# Side-chain requirements at a nanobody interface with GroES

## The starting design

The starting design was a nanobody modelled against several strands and adjoining loops of the co-chaperonin GroES. All structures were computer models, and every effect on binding was predicted from them rather than measured.

Target sequence: MNLRPLHDRVIVKRVENETKTASGIVIPDSAAEKPDQGEVLAVGPGKKNDKGELGAMAVKVGDRVLFGKYSGQTVKVDGDELLVMKEEDLFAVVEK

Starting nanobody: EVQLVESGGGLVQAGGSLRLSCVASGITIKNNIVAWYRQPPGNERDWVATIYRKNPFYADSVKGRFTVSRDNAKNTLYLQMNSLEPEDTATYYCWDSKNEIWGQGTLVTVSS

The predicted pose of the binder on its target:
């Protein structure tokens, strides 16, 4: 099964949370509540504006993103669990 | 030395086909998120296709015409481009997410 994100959807693979990223950002320990992380695999074309023009997406393939634990829809594709999310469900891009 | 090297670009007539290759050296790409991007003349670099394990993903503009694949034994990423159009003219780059490296690019020119 192949997935193609529509509109402002993104396909994300979930990754293990870390207490520190390569950029030195400290993410809370696993003993505390923390948002989920993922890596962007695919990005939709964007939403159309009132003139029928596509809006820019704020994320790109390869970005590491933060989102809520219950955000998006899980889909199993060839043994891999992937997330289909709206751009607005993403909290932040982890910068390096 | 770690590097990605693209090849297979060239001049092709509209409706034609090309197959691009990206050979990785100094790294193994088999479980990485690897992607093809393209940069049309005078424009920003655009995402084309991603492969992660067995899962390919495509931009709308190339759906049904391009196929991304990977040969793990050769440590090589491929892009099969069919039904080429003049708007596909660009320098094509491969990119590896884990090591955050780009290849040097291979130019594809599609004439009308």
């Amino acid at each position: 099964m192949n997935l193609r994100p529509l509109h402002d959807r993104v396909i994300v693979k979930r990754v293990e949370n870390e207490t520190k990223t390569a950029s030195g950002i400290v993410i809370p320990d696993s003993a505390a509540e923390k948002p989920d992380q993922g890596e962007v695999l695919a990005v939709g074309p964007g939403k159309k504006n009132d003139k029928g023009e596509l809006g820019a997406m704020a994320v790109k393939v390869g970005d590491r993103v933060l989102f809520g634990k219950y955000s998006g829809q899980t889909v199993k594709v060839d043994g891999d669990e992937l997330l289909v999310m709206k751009e607005e469900d993403l909290f932040a891009v982890v910068e390096k | 030395e770690v590097q990605l090297v693209e090849s297979g670009g060239g001049l092709v007539q509209a409706g034609g086909s090309l197959r691009l290759s990206c050979v990785a050296s100094g790294i193994t790409i088999k479980n990485n998120i690897v992607a093809w991007y393209r940069q049309p003349p005078g424009n920003e670099r655009d995402w084309v296709a991603t492969i992660y394990r067995k899962n390919p993903f495509y931009a709308d503009s190339v759906k049904g015409r391009f196929t991304v694949s990977r040969d793990n034994a050769k440590n090589t990423l491929y892009l099969q481009m069919n039904s080429l159009e003049p708007e596909d003219t660009a320098t094509y780059y491969c990119w590896d997410s884990k090591n955050e490296i780009w290849g040097q690019g291979t130019l594809v020119t599609v004439s009308s």

Residues are numbered sequentially along each chain, not by an antibody scheme. The nanobody's Ile33 (CDR1), Tyr52 and Phe57 (CDR2) gathered around target Leu41, whose backbone was hydrogen-bonded to binder Thr50. Framework residues Tyr37 and Trp47 met target Val61. Binder Arg53, Asp60 and Glu100 formed salt bridges with target Asp80, Arg4 and Lys96, respectively. Each variant was made from, and compared with, the best design so far, termed the parent sequence.

## The surface from target Glu39 to Asp80

The first variant, I33V/S97D, altered Ile33, which lay against target Lys13, Glu39 and Leu41, and CDR3 Ser97, which grazed the same glutamate. In this variant, the predicted interaction with the target was weakened. No reliable binding mode emerged, although an aspartate so near target Glu39 may have been repelled.

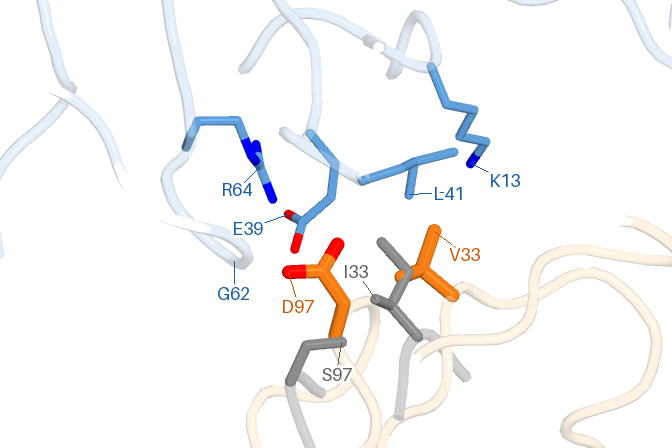
I33V/S97D beside target Lys13, Glu39, Leu41, Gly62 and Arg64, with old side chains gray, new ones orange and target residues blue. Here and below, any dashes link polar atoms that lie close in one sampled model; a bond that most other predictions lack is treated as absent in the text.

I33M/T50F/W95M changed the same isoleucine, along with Thr50 at the backbone of target Leu41 and CDR3 Trp95 against target Gly62. Computed binding suffered, and the new contacts could not be established. Phenylalanine is bulky and lacks threonine's hydroxyl, which offers one possible cause among the three substitutions.

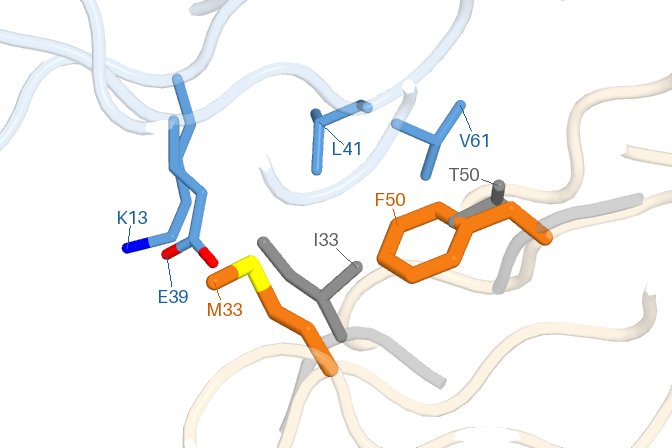
I33M and T50F, laid onto the parent's pose, with target Lys13, Glu39, Leu41 and Val61.

In I33H/K54Y/F57V, Ile33 was replaced together with Lys54, which brushed target Asp78, and Phe57, which covered target Ile11, Leu41 and Ala42. With these substitutions in place, predicted binding fell. The nanobody's placement was uncertain, but valine would probably cover less of that hydrophobic patch than an aromatic ring.

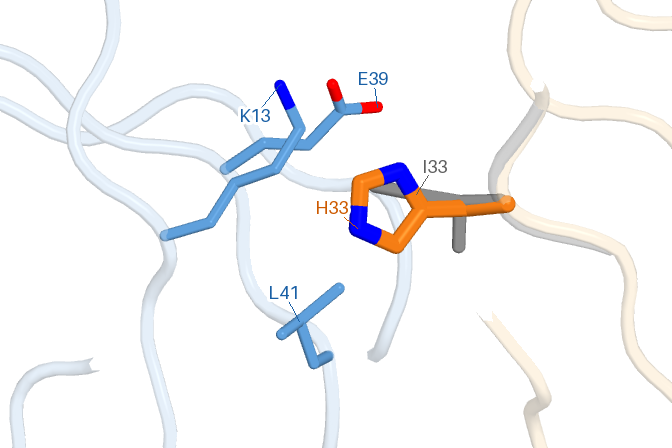
I33H, superimposed on the parent's pose, with target Lys13, Glu39 and Leu41.

Y52G/N55R exchanged Tyr52, which rested on target Lys13 and Leu41, and Asn55, which touched target Val77 and hydrogen-bonded to Asp80. The expectation from modelling was that this pair weakened binding. No dependable pose was found; glycine presumably gave up the ring's packing while making CDR2 more flexible.

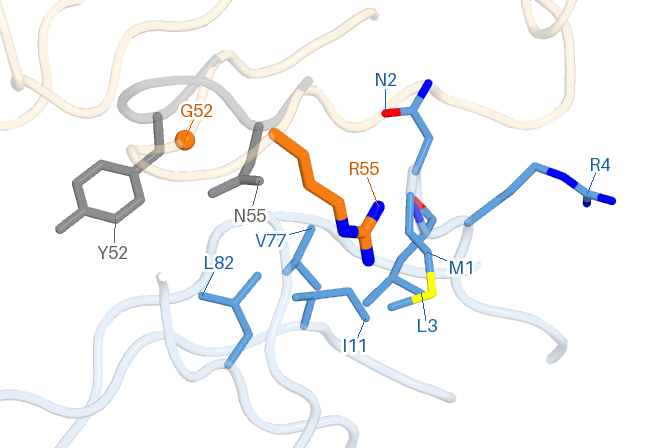
Y52G/N55R, laid onto the parent's pose, with target Met1, Asn2, Leu3, Arg4, Ile11, Val77 and Leu82.

I33T/N55H revisited the isoleucine over target Lys13, Glu39 and Leu41 and the asparagine beside target Val77 and Asp80. The modelled interaction was strengthened, and this variant became the parent sequence. His55 kept the asparagine's contacts and also packed against target Asp80, while Phe57 reached target Leu3. Thr33 retained target Glu39 and Leu41 but lost Lys13. Histidine may have helped by combining hydrogen bonding with a broader surface, although its contribution was not isolated.

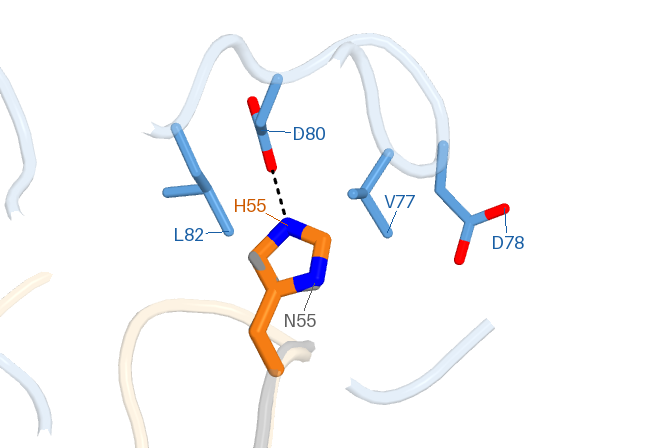
N55H with target Val77, Asp78, Asp80 and Leu82.

## Target Lys13 and the N-terminal segment

Y52L/W95Y replaced two aromatic residues: Tyr52, now against target Lys13, Leu41 and Leu82, and Trp95, against target Gly62. Predicted binding suffered badly, and no convincing complex was obtained. Both replacements were smaller, so lost packing is a reasonable explanation.

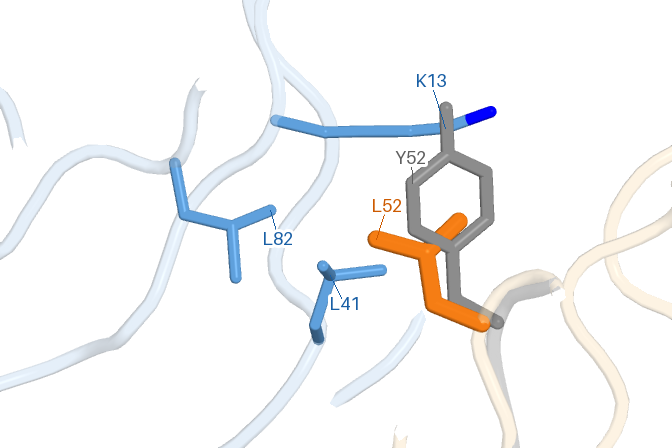
Y52L, overlaid on the parent's pose, with target Lys13, Leu41 and Leu82.

Y52R/S97R put arginine in place of that tyrosine and of Ser97, which now hydrogen-bonded to target Glu39. With both in place, computed binding fell sharply. The contacts were unresolved, but Arg52 may have brought an unfavorable positive charge toward target Lys13.

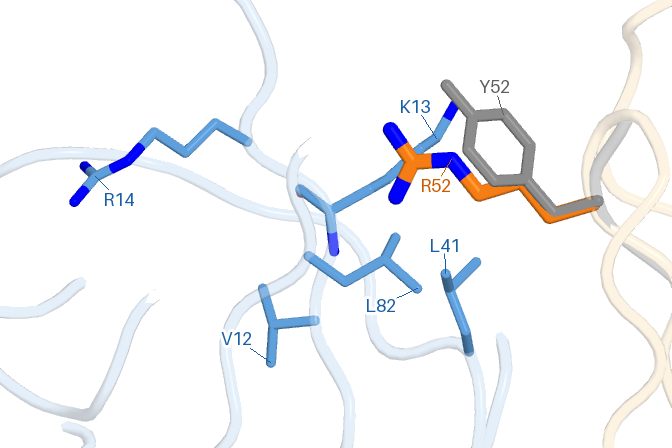
Y52R, laid onto the parent's pose, with target Val12, Lys13, Arg14, Leu41 and Leu82.

Y52R/P56R paired the same tyrosine substitution with one at Pro56, which leaned on target Asn2. This combination was expected to weaken binding. Arg52 packed against target Lys13 and Leu41 and formed a salt bridge with Asp80, but its charge lay close to that of the lysine. The binder backbone at positions 54, 56 and 58 gained hydrogen bonds to the target backbone at Met1 and Leu3. These additions apparently did not offset the charge repulsion or the loss of the tyrosine and proline rings.

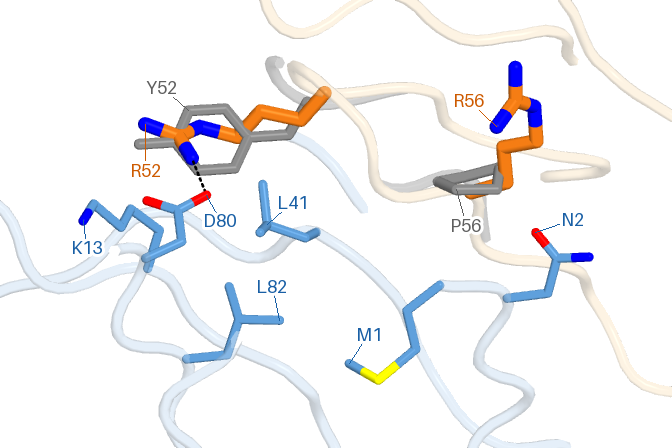
Y52R/P56R with target Met1, Asn2, Lys13, Leu41, Asp80 and Leu82.

T33G/Y58R altered Thr33, which contacted target Glu39 and Leu41, and Tyr58, which only just reached target Arg4. In this variant, the predicted interaction was greatly weakened, and no pose could be trusted. Glycine may have left a gap over target Leu41, and the new arginine may have been repelled by target Arg4.

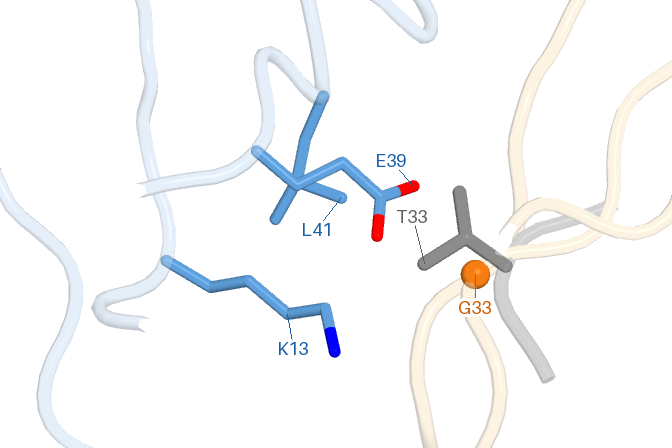
T33G with target Lys13, Glu39 and Leu41.

## The backbone of target Leu41

T50R/F57Y changed Thr50, which both touched target Leu41 and bonded to its backbone, and Phe57, which lay on target Leu3, Ile11, Leu41 and Ala42. Modelled binding suffered severely. Without a reliable structure the cause remained open, but a long charged side chain and an added hydroxyl could each be costly to bury against this largely nonpolar surface.

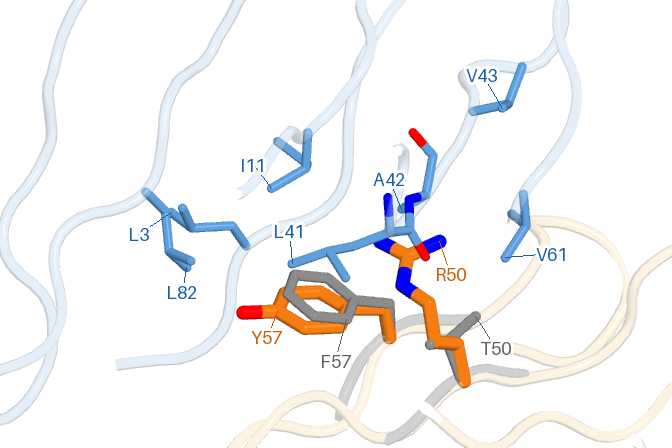
T50R/F57Y, superimposed on the parent's pose, with target Leu3, Ile11, Leu41, Ala42, Val43, Val61 and Leu82.

T50P/S97R replaced Thr50 and Ser97, the hydrogen-bond partners of target Leu41 and Glu39. With this pair in place, predicted binding fell steeply. Pro50 touched target Val61 but made no bond to Leu41. Arg97 packed against target Glu39 and Gly62 and bonded to the glycine's backbone, though near the like charge of target Arg64. Thr33 gained a hydrogen bond to target Glu39, whereas Trp47 lost target Ala42, and Asp60 lost target Arg4 and Pro45. Proline may thus have unseated the neighboring framework.

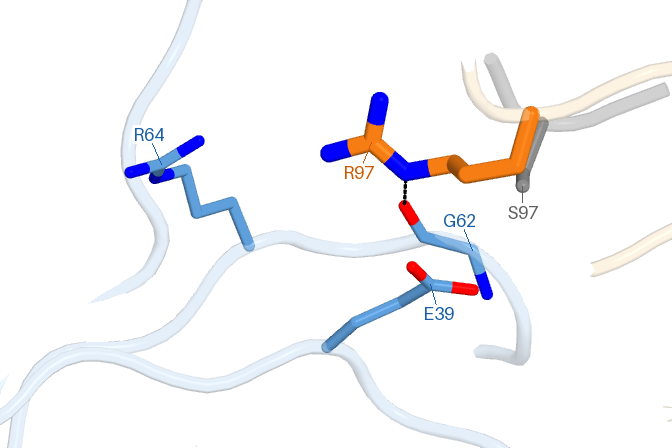
S97R with target Glu39, Gly62 and Arg64.

T50I/K54R exchanged the same threonine and Lys54, which had no consistent target contact. The models suggested that this weakened binding greatly, and they gave no settled pose. Isoleucine is β-branched like threonine but larger and without a hydroxyl, which points to crowding or loss of the bond to target Leu41.

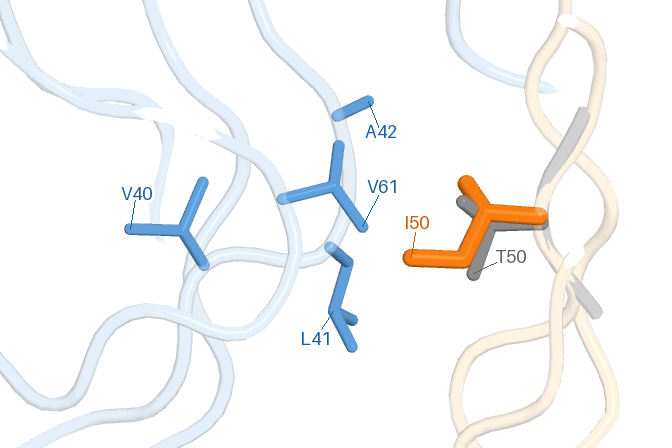
T50I, overlaid on the parent's pose, with target Val40, Leu41, Ala42 and Val61.

## The flanks at target Leu82 and Gly62

I29L/Y52W combined a change at CDR1 Ile29, which made no lasting contact, with one at Tyr52, on target Lys13, Leu41 and Leu82. The computed interaction was strengthened, and both substitutions entered the parent sequence. Trp52 kept the tyrosine's partners and extended to target Asp80, while Thr33 gained a hydrogen bond to target Glu39. Since Leu29 also lacked a steady contact, the larger indole surface was the likelier source of the gain.

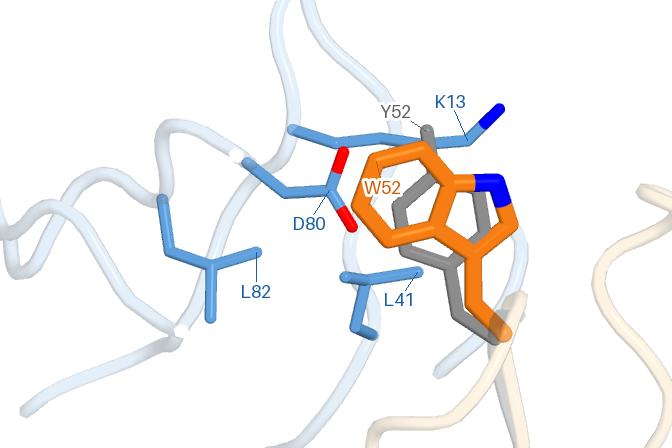
Y52W with target Lys13, Leu41, Asp80 and Leu82.

T33I/S97H/N99Y replaced Thr33, on target Leu41, and Ser97, both hydrogen-bonded to target Glu39, as well as Asn99, which had no regular partner. Predicted binding improved, and all three were carried forward. The restored Ile33 packed against target Lys13 and Leu41. His97 lay against target Glu39 and Gly62 and bonded to the latter's backbone, while Tyr99 remained unengaged. Trp95 gained target Val61, and Arg53 lost its packing against target Asp80. A closer CDR3 fit may explain the result, although the substitutions were not separated.

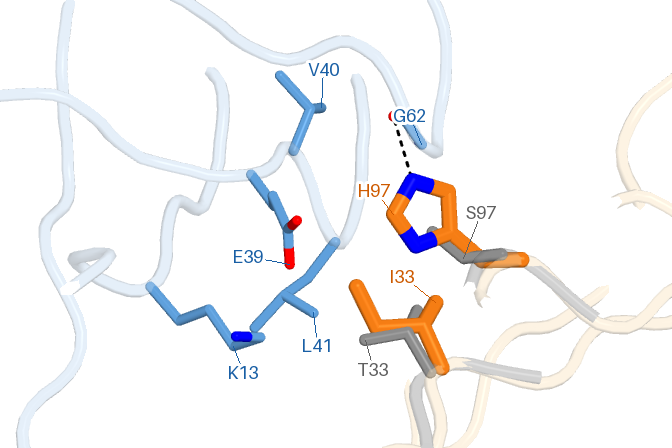
T33I and S97H with target Lys13, Glu39, Val40, Leu41 and Gly62.

Y58S/H97R changed Tyr58, still only skimming target Arg4, and the new histidine at target Glu39 and Gly62. With these in place, modelled binding rose, and the variant became the parent sequence. Arg97 preserved the histidine's contacts and added a salt bridge with target Glu39, whereas Ser58 stayed marginal. Tyr37 regained its bond to the backbone of target Val61, Trp95 lost that valine, and Trp47 reached target Val43. Charge pairing plausibly helped, suggesting that the earlier Arg97 variants had been let down by their accompanying substitutions or their different parent.

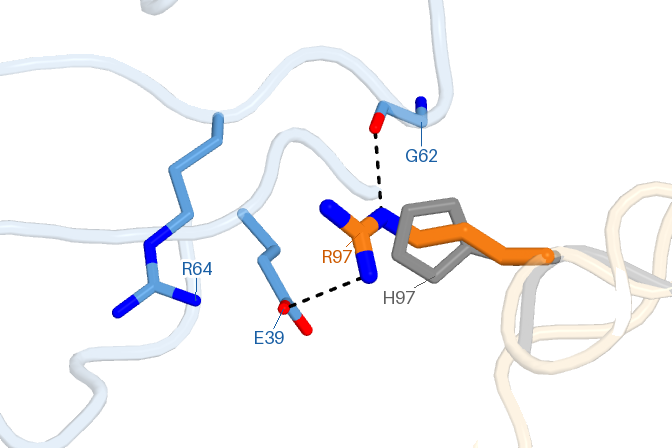
H97R with target Glu39, Gly62 and Arg64.

T50M/P56S altered Thr50, which now touched target Val61 as well as bonding to Leu41, and Pro56, against target Asn2. The pair was expected to weaken binding greatly, so the parent sequence was retained. Met50 kept the packing but not the hydrogen bond, and Ser56 had no stable contact. Binder Ile33, Tyr37 and Trp47 lost their contacts with target Glu39, Val61 and Ala42, respectively, and Arg97 approached target Arg64. New packing by His55 and Glu100 apparently could not compensate.

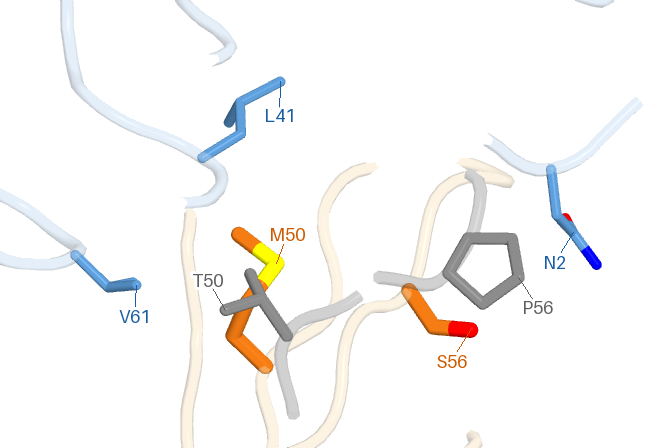
T50M/P56S with target Asn2, Leu41 and Val61.

## What the GroES surface favors

The best design overall was the Y58S/H97R variant, which differed from the start by I29L/Y52W/N55H/Y58S/S97R/N99Y. Its interface was modelled with confidence, and its predicted binding was far better than that of the starting design.

Final nanobody: EVQLVESGGGLVQAGGSLRLSCVASGITLKNNIVAWYRQPPGNERDWVATIWRKHPFSADSVKGRFTVSRDNAKNTLYLQMNSLEPEDTATYYCWDRKYEIWGQGTLVTVSS

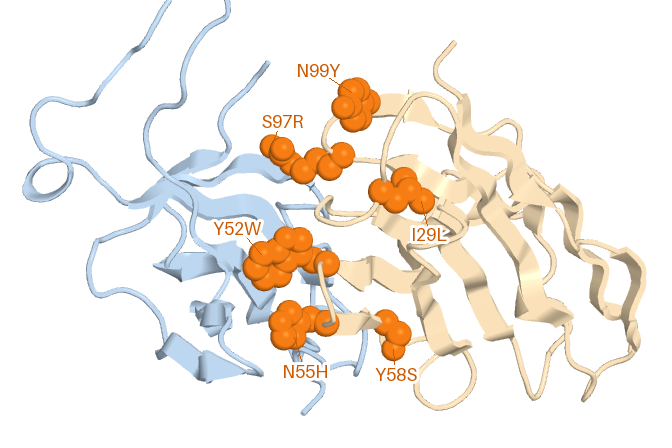
The final complex, with GroES pale blue, the nanobody pale orange and side chains that differ from the start as orange spheres.

The predictions favored hydrophobic cover around target Leu41, supplied by binder Ile33, Phe57 and a large aromatic residue at position 52, preferably tryptophan. Threonine was also accommodated at position 33. They consistently favored Thr50, small and able to hydrogen-bond to the target backbone: every variant that replaced it fared worse, although each carried other substitutions.

Around this center, the preferred side chains combined packing with polar bonds, as His55 did at target Asp80 and Arg97 at target Glu39 and Gly62. Binder Tyr37, Trp47, Pro56 and Trp95, and the salt bridges of Arg53, Asp60 and Glu100, supported them, while positions 29, 58 and 99 made little or no contact. The predictions argued against replacing Thr50, shrinking the aromatic residues at 52, 57 and 95, or placing like charges beside target Lys13 and Glu39.